User: The target is a checkpoint protein from Vairimorpha: MIVELKNKNIFMSILSIFKNKDKINLSINKDSMLLESIALQKYYINIPNTIFNTSESCNKFTINPKYLYDALILLDTNNFEVNIDQVKVYTSISYIKIPFTLSIHHQYEEILDIYTKFVVTNKVISIFSNMTGLVKYEIEDTKLFIRKIGKEAIEEIEIKKLSFIETGELSFCCSNEWTDIVHPILNFVDNVLFLFSANVLCLQFLFKNEEKIYFEIQVPRSLIE
The starting binder is a nanobody: QVQLVESGGGSAQPGGSLRLSCAVSGSNRIYMYMGWFRQAPGKQRELVARIRLSNDDTNYADSVKGRFTISRDNGWNTVYLQSNSLKPEDSAVYYCNVEIPNIASGRNDEYWGQGTQVTVSS

In silico complex, binder last:
């Protein structure tokens, strides 16, 4: 199965999200490619065939994403081949083989029972991405606050000019790790939809332009305050 | 169980106006597009206007630019089509449409309303 990247820049930026992960799942067919990182935080990216071209389908496979990233850079190529047990990145004179790793069985589950949802801009995400560790999302007087509680101080950001799509009470503590991870794609995204359930923050991203790239992150509530 | 309910169709004089509404329910996913298509007798269904949730970007058919305006409510539960300066050529069944990402299938889901008739007298 041969895959040709039509837009290598966007694809490489998407791979960069996962470069600190030891493995990701890929599913590829002629219509779309799905990338999944399944840990405590779950990451899903649907990449349409405007970004790549292939005439075949493959079963889901698991690889180290850093090796794919590095191989595409090192060989300066837009092409890779998916075989039975490996990915082969190649040119006319050279290639790099990336073996499959042990697979992770997983099935996507949509988050239901949303009680608060709103849209923020990529600029807002860039502002609070500097808050490392656990943060708390809180609504006070119809305003959204993002707070990090440290030993000696509380770091606080108020999100101004926010229009809620659906408003409820909100006090939700979770890891801010996802903000550091999504930096490579922020210049491709204008707006991000935040959806809160009792136990999960779901973030939904649409890339700019007419490309139908969809990105979803599921961030579990932290029980530690 | 995404559901779409159109309203606001009917008859108009040439140069008149109609406002179409579509109520959308049953999804907690970002809408790639919400919009309106139309189909006249003997013709294929065509895009009229659509709006993208991510940034409110709009796209219009050339035949309606400057006359039709697509909009939505703040909760993304309703999409509107304000149709001004109506012409007999605008007579068709108008369909509400949403396009929603589907992670499981790797394809976007499309949902359609039942349609509402717009008739402009000649």
Where do they meet?

Model: Mostly along target strands and adjoining loops. With each chain numbered sequentially, binder CDR1 lies against target Gln204 and Leu206, CDR2 meets the loop beginning at Phe207, and CDR3 reaches Leu34, Tyr44, Tyr108 and Tyr214. All structures and binding effects here are computed, not measured. The best design so far is the template for each variant.

User: What about leucine in place of binder Tyr33, phenylalanine in place of Ile103 and tryptophan in place of Gly106?

Model: A large predicted loss. In CDR3, Phe103 trades target Leu34 and Tyr44 for Asn46 and Glu216. Trp106 reaches Leu34 but loses glycine's backbone hydrogen bonds to target Ser32 and Asn46, while Leu33 in CDR1 finds no lasting partner.

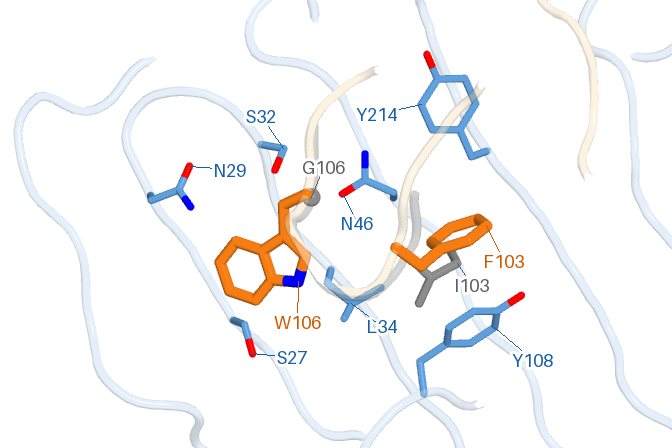
Phenylalanine replaces Ile103 and tryptophan replaces Gly106 near target Leu34 and Asn46, with old side chains gray, new ones orange and target residues blue. In every panel, a dashed line is a polar contact in that particular model; the description keeps to bonds found in a majority of the models.

User: And tyrosine in place of both Ile30 and Pro101, asparagine in place of Ser54 and lysine in place of Asn55?

Model: This variant is far less likely to bind, by the model. Tyr30 loses target Leu193, and Asn54 exchanges a hydrogen bond to target Asn191 for one to Phe207. Lys55 and Tyr101 reach target Asn209 and Asn46 respectively, but binder Glu99 loses its salt bridge to target Lys212.

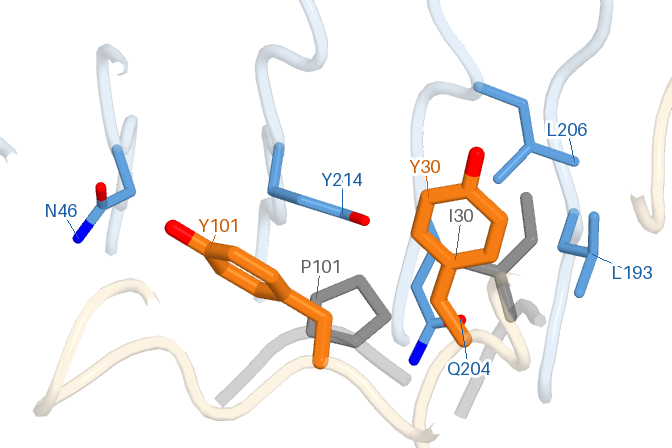
Tyrosines replace Ile30 and Pro101 near target Asn46, Leu193 and Tyr214.

User: What does phenylalanine in place of Ile103 do alone?

Model: It underperforms in silico. The ring keeps target Tyr108 and Tyr214 but again leaves Leu34 and Tyr44, and the binder's Glu99 salt bridge disappears. A flat ring may fit this hydrophobic patch less well than a branched chain.

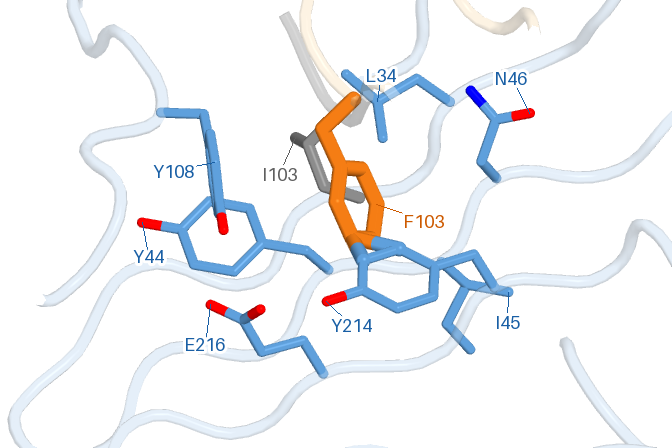
Phenylalanine replaces Ile103 among target Leu34, Tyr44, Tyr108 and Tyr214.

User: Glycine in place of Ser54?

Model: Predicted binding is about unchanged. This CDR2 position stops leaning on target Leu206 but keeps its backbone hydrogen bond to Asn191, which needs no side chain. The template keeps serine.

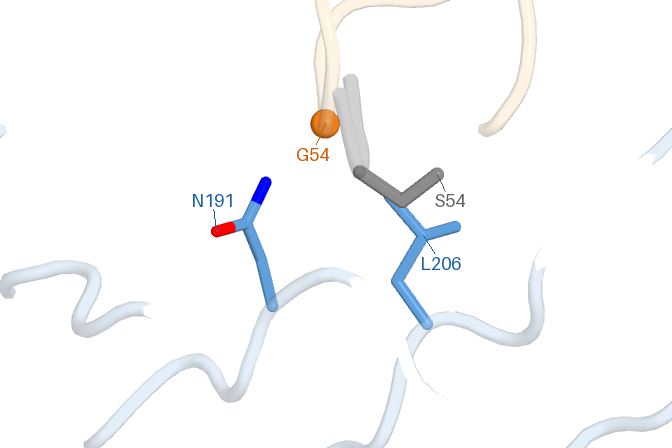
Glycine replaces Ser54 beside target Asn191 and Leu206.

User: How about tyrosine in place of Arg29, aspartate in place of Ser54 and valine in place of Gly106?

Model: That is expected to be a weaker binder. In CDR1, Tyr29 hydrogen-bonds to target Tyr108 but forfeits arginine's salt bridge with Glu110. Val106 loses the backbone bonds to target Ser32 and Asn46, while Asp54 keeps serine's contacts. No single substitution can be blamed.

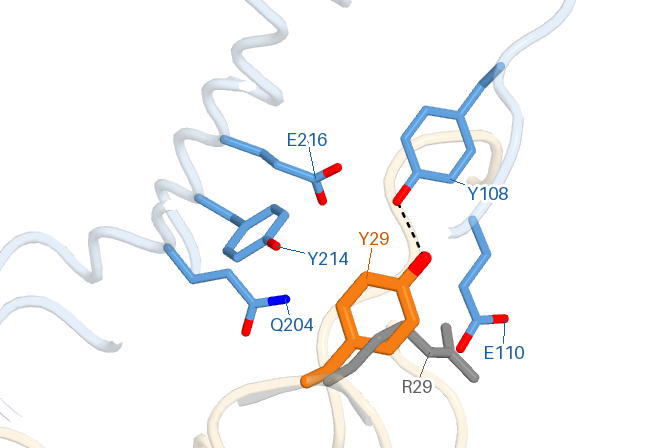
Tyrosine replaces Arg29 near target Tyr108 and Glu110.

User: Tryptophan in place of Tyr33, isoleucine in place of Pro101 and valine in place of Ile103?

Model: Together they give a predicted loss. Trp33 gains a hydrogen bond to target Glu211, and Ile101 still meets Tyr214. The shorter Val103, however, misses target Leu34 and Tyr44, which may contribute, along with the loss of the binder's Glu99 salt bridge.

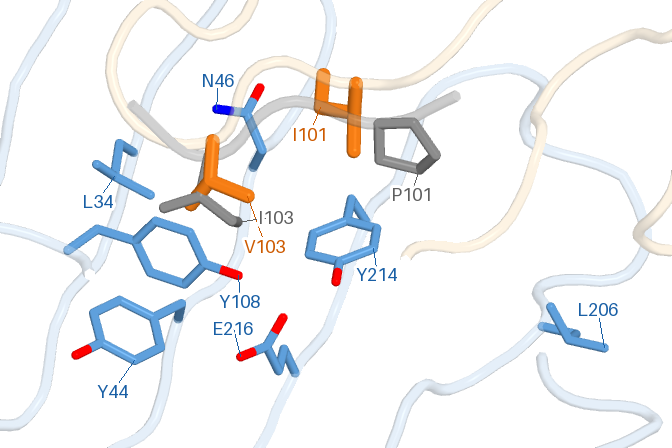
Valine replaces Ile103 and isoleucine replaces Pro101 near target Tyr44, Tyr108 and Tyr214.

User: And just alanine in place of Ile103?

Model: It underperforms by a wide margin in silico. Alanine still touches target Tyr108 and Tyr214 and adds a backbone bond to Asn46, but falls short of Leu34 and Tyr44. Filling this patch with nonpolar bulk appears to matter.

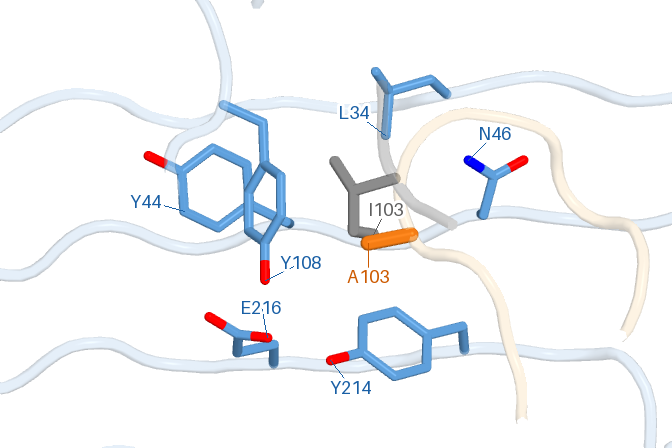
Alanine replaces Ile103 near target Leu34, Tyr44 and Asn46.

User: What about threonine in place of Ser54, leucine in place of Gly106 and aspartate in place of Asn108?

Model: The model makes this variant less likely to bind. In CDR3, Leu106 settles against target Ser27, Asn29, Ser32 and Leu34, and Asp108 forms a salt bridge with target Lys212. Those additions may be outweighed by Thr54 losing the bond to target Asn191 and binder Met32 leaving Leu206 and Lys212.

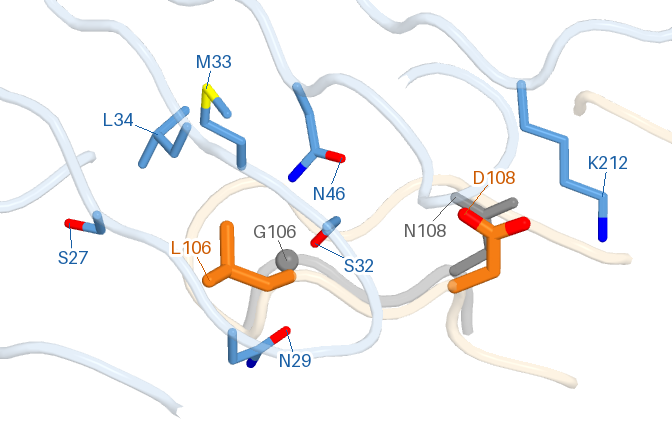
Leucine replaces Gly106 and aspartate replaces Asn108 near target Ser32, Leu34 and Lys212.

User: Tyrosine in place of Ser54?

Model: It comes out about level in silico. The ring reaches target Val119, Ile165 and Leu193, and the backbone bond to Asn191 survives. But the nanobody shifts and its Ile103 leaves target Leu34, so gains and losses may cancel. The starting design remains the template.

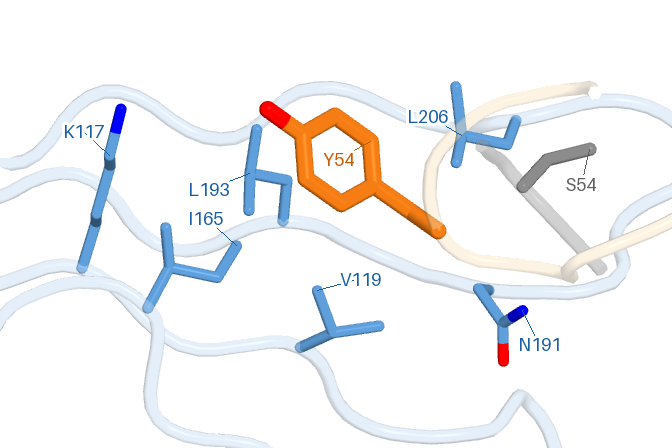
Tyrosine replaces Ser54 near target Val119, Ile165 and Leu193.

User: Tyrosine in place of Arg52?

Model: A predicted gain. In CDR2, arginine hydrogen-bonds to the backbone of target Phe207 and Asn209. Tyrosine keeps the Phe207 bond and lies against Leu206, Lys208 and Lys212. A neutral ring plausibly suits this leucine and these lysines better than another positive charge does. Although binder Glu99 loses its salt bridge, Tyr52 joins the template.

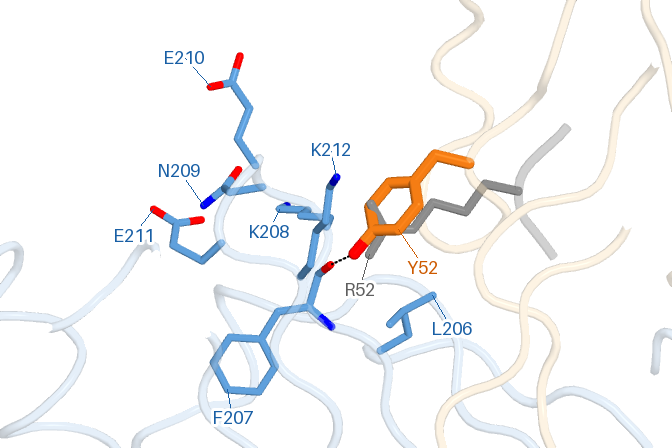
Tyrosine replaces Arg52 beside target Leu206, Phe207, Lys208 and Lys212.

User: Methionine in place of Ile30, proline in place of Asp57 and leucine in place of Ile103?

Model: This variant outperforms the template in silico, and all three carry forward. Met30 keeps the backbone bond to target Gln204 and trades Tyr214 for Phe205 and Leu206. Pro57 in CDR2 rests against target Glu210, where aspartate has no stable contact and might be repelled. Leu103 retains the three target tyrosines, swapping Leu34 for Glu216. This variant cannot apportion the credit.

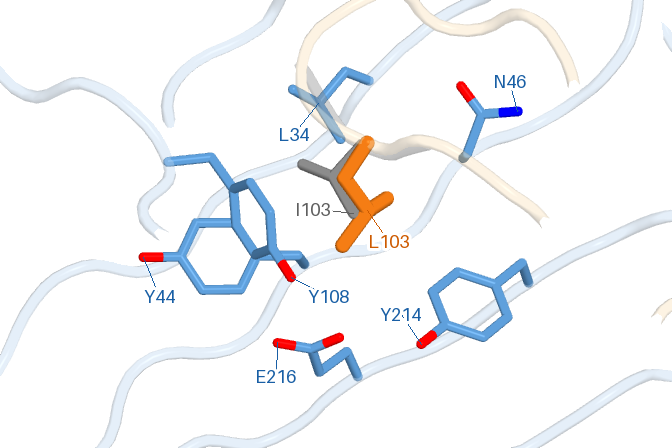
Leucine replaces Ile103 among target Tyr44, Tyr108, Tyr214 and Glu216.

User: What does aspartate in place of Ser54 do here?

Model: It is expected to make a much weaker binder. Serine's hydrogen bond to the backbone of target Leu206 goes, and the new carboxylate sits close to target Asp190. Repulsion probably outweighs a new bond to Asn191.

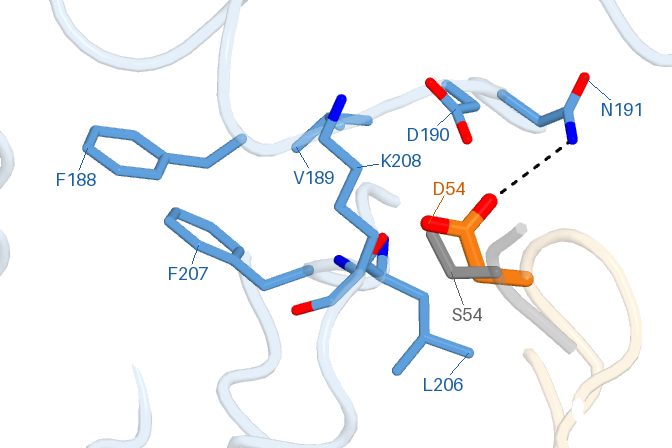
Aspartate replaces Ser54 near target Asp190, Asn191 and Leu206.

User: And isoleucine back in place of Met30?

Model: There is no appreciable predicted change. Isoleucine touches target Tyr214 instead of Leu193, Phe205 and Leu206, and the backbone bond to Gln204 holds. Methionine stays in the template, though it seems unnecessary for the earlier gain.

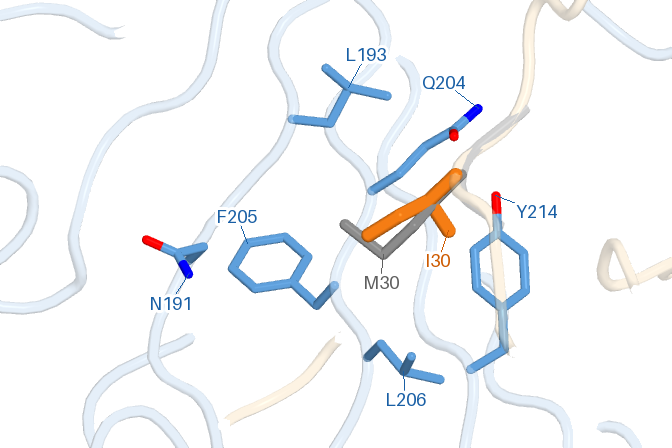
Isoleucine replaces Met30 near target Leu193, Gln204 and Tyr214.

User: Glutamine in place of Ser27, with tyrosine in place of both Met32 and Leu103?

Model: The predicted loss is large. Gln27 keeps a backbone bond to target Lys117, Tyr32 adds a hydrogen bond to Lys212, and Tyr103 reaches Leu34 and Ile45. Meanwhile, binder Asn28, Arg29 and Met30 lose packing against target Ile114, Glu110 and Gln204, so the added bulk may unseat CDR1.

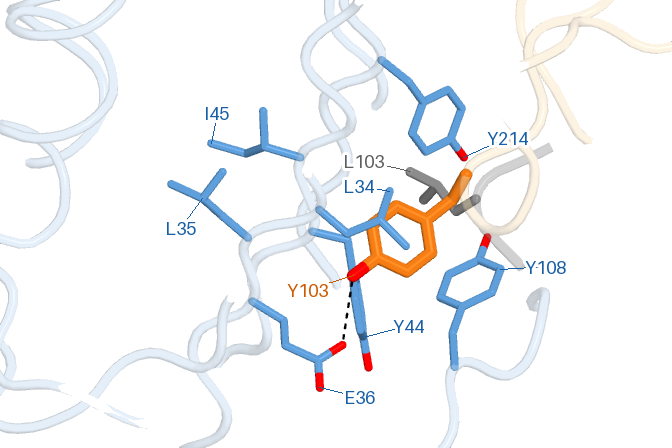
Tyrosine replaces Leu103 near target Leu34, Tyr44 and Ile45.

User: Glutamate in place of Asn55?

Model: Binding becomes much less likely, by the model. This CDR2 asparagine touches target Lys208 and hydrogen-bonds to Asp190 and Asn209. Glutamate loses all that and merely lies against Asp190, suggesting that lost bonds and like charges both hurt.

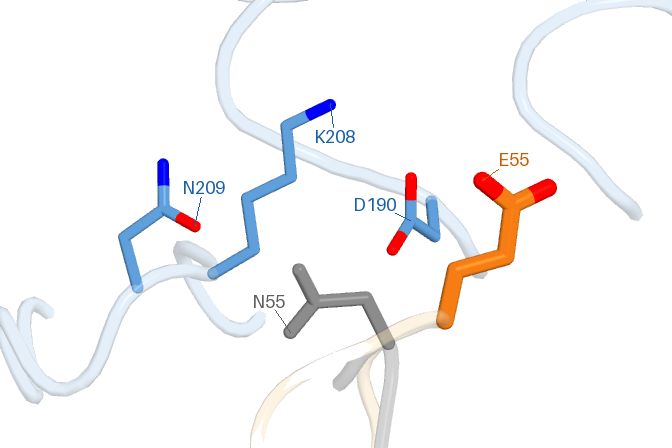
Glutamate replaces Asn55 near target Asp190, Lys208 and Asn209.

User: Leucine in place of Asn28, arginine in place of Tyr52, lysine in place of Leu53 and isoleucine in place of Ser54?

Model: This variant underperforms severely in silico. The model cannot place it reliably, so no new contacts explain the result. In the template, Asn28 meets target Ile114 and Gln204, Tyr52 grips the Phe207 loop, Ser54 bonds to Leu206 and Leu53 only grazes it.

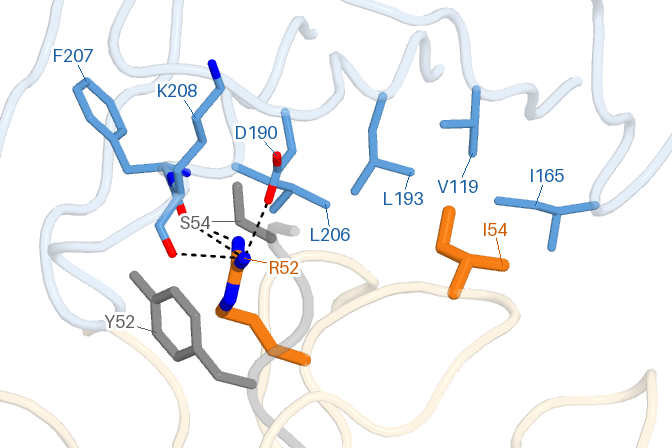
Arginine replaces Tyr52 and isoleucine replaces Ser54, shown with target Leu206, Phe207 and Lys208.

User: Valine in place of Met32, phenylalanine in place of Leu53, glycine in place of Ser54 and glutamine in place of Gly106?

Model: This is expected to be a stronger binder, and becomes the template. Where glycine only brushes the target, Gln106 hydrogen-bonds to Ser27 and Ser32 and lies against Leu34. Val32 keeps target Lys212 but loses Leu206, Phe53 and Gly54 make little contact, and binder Glu99 regains its salt bridge. Glutamine's amide plausibly helps, but no variant isolates it.

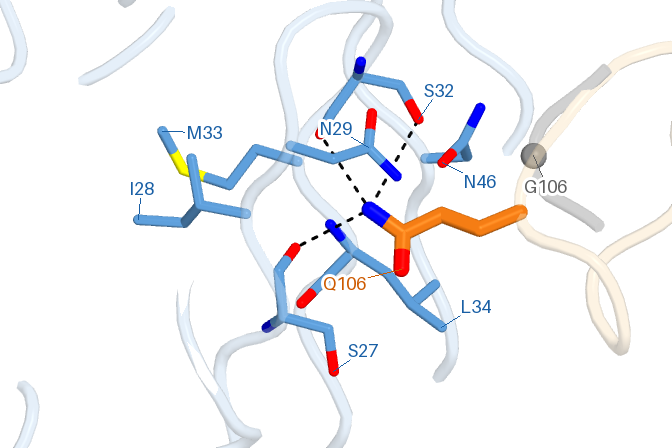
Glutamine replaces Gly106 near target Ser27, Ser32 and Leu34.

User: Which design is best overall?

Model: That last variant, a large predicted gain over the start: QVQLVESGGGSAQPGGSLRLSCAVSGSNRMYVYMGWFRQAPGKQRELVARIYFGNDPTNYADSVKGRFTISRDNGWNTVYLQSNSLKPEDSAVYYCNVEIPNLASQRNDEYWGQGTQVTVSS

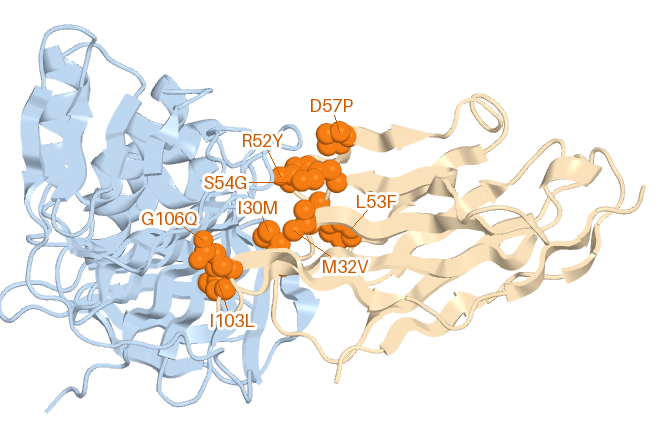
The final complex has the target pale blue, the binder pale orange and side chains that differ from the start as orange spheres.

User: What does this target want from a binder?

Model: In CDR2, the predictions favor tyrosine at 52, against target Leu206 and the following loop, the only gain traced to one substitution. They also favor asparagine at 55, hydrogen-bonding to target Asn209. In CDR3, they favor a branched aliphatic residue at 103, isoleucine or leucine, among target Tyr44, Tyr108 and Tyr214.

Binder position 30 accepts isoleucine or methionine, with its backbone bonded to target Gln204, and the best design keeps Arg29 paired with target Glu110. Binder Pro57 and Gln106 are supported only in combinations.

The predictions disfavor alanine or an aromatic ring at binder 103, and acidic side chains at 54 or 55, near target Asp190, although 54 tolerates serine, glycine or tyrosine. Added contacts alone are a poor guide, since several variants make new ones and still lose predicted binding.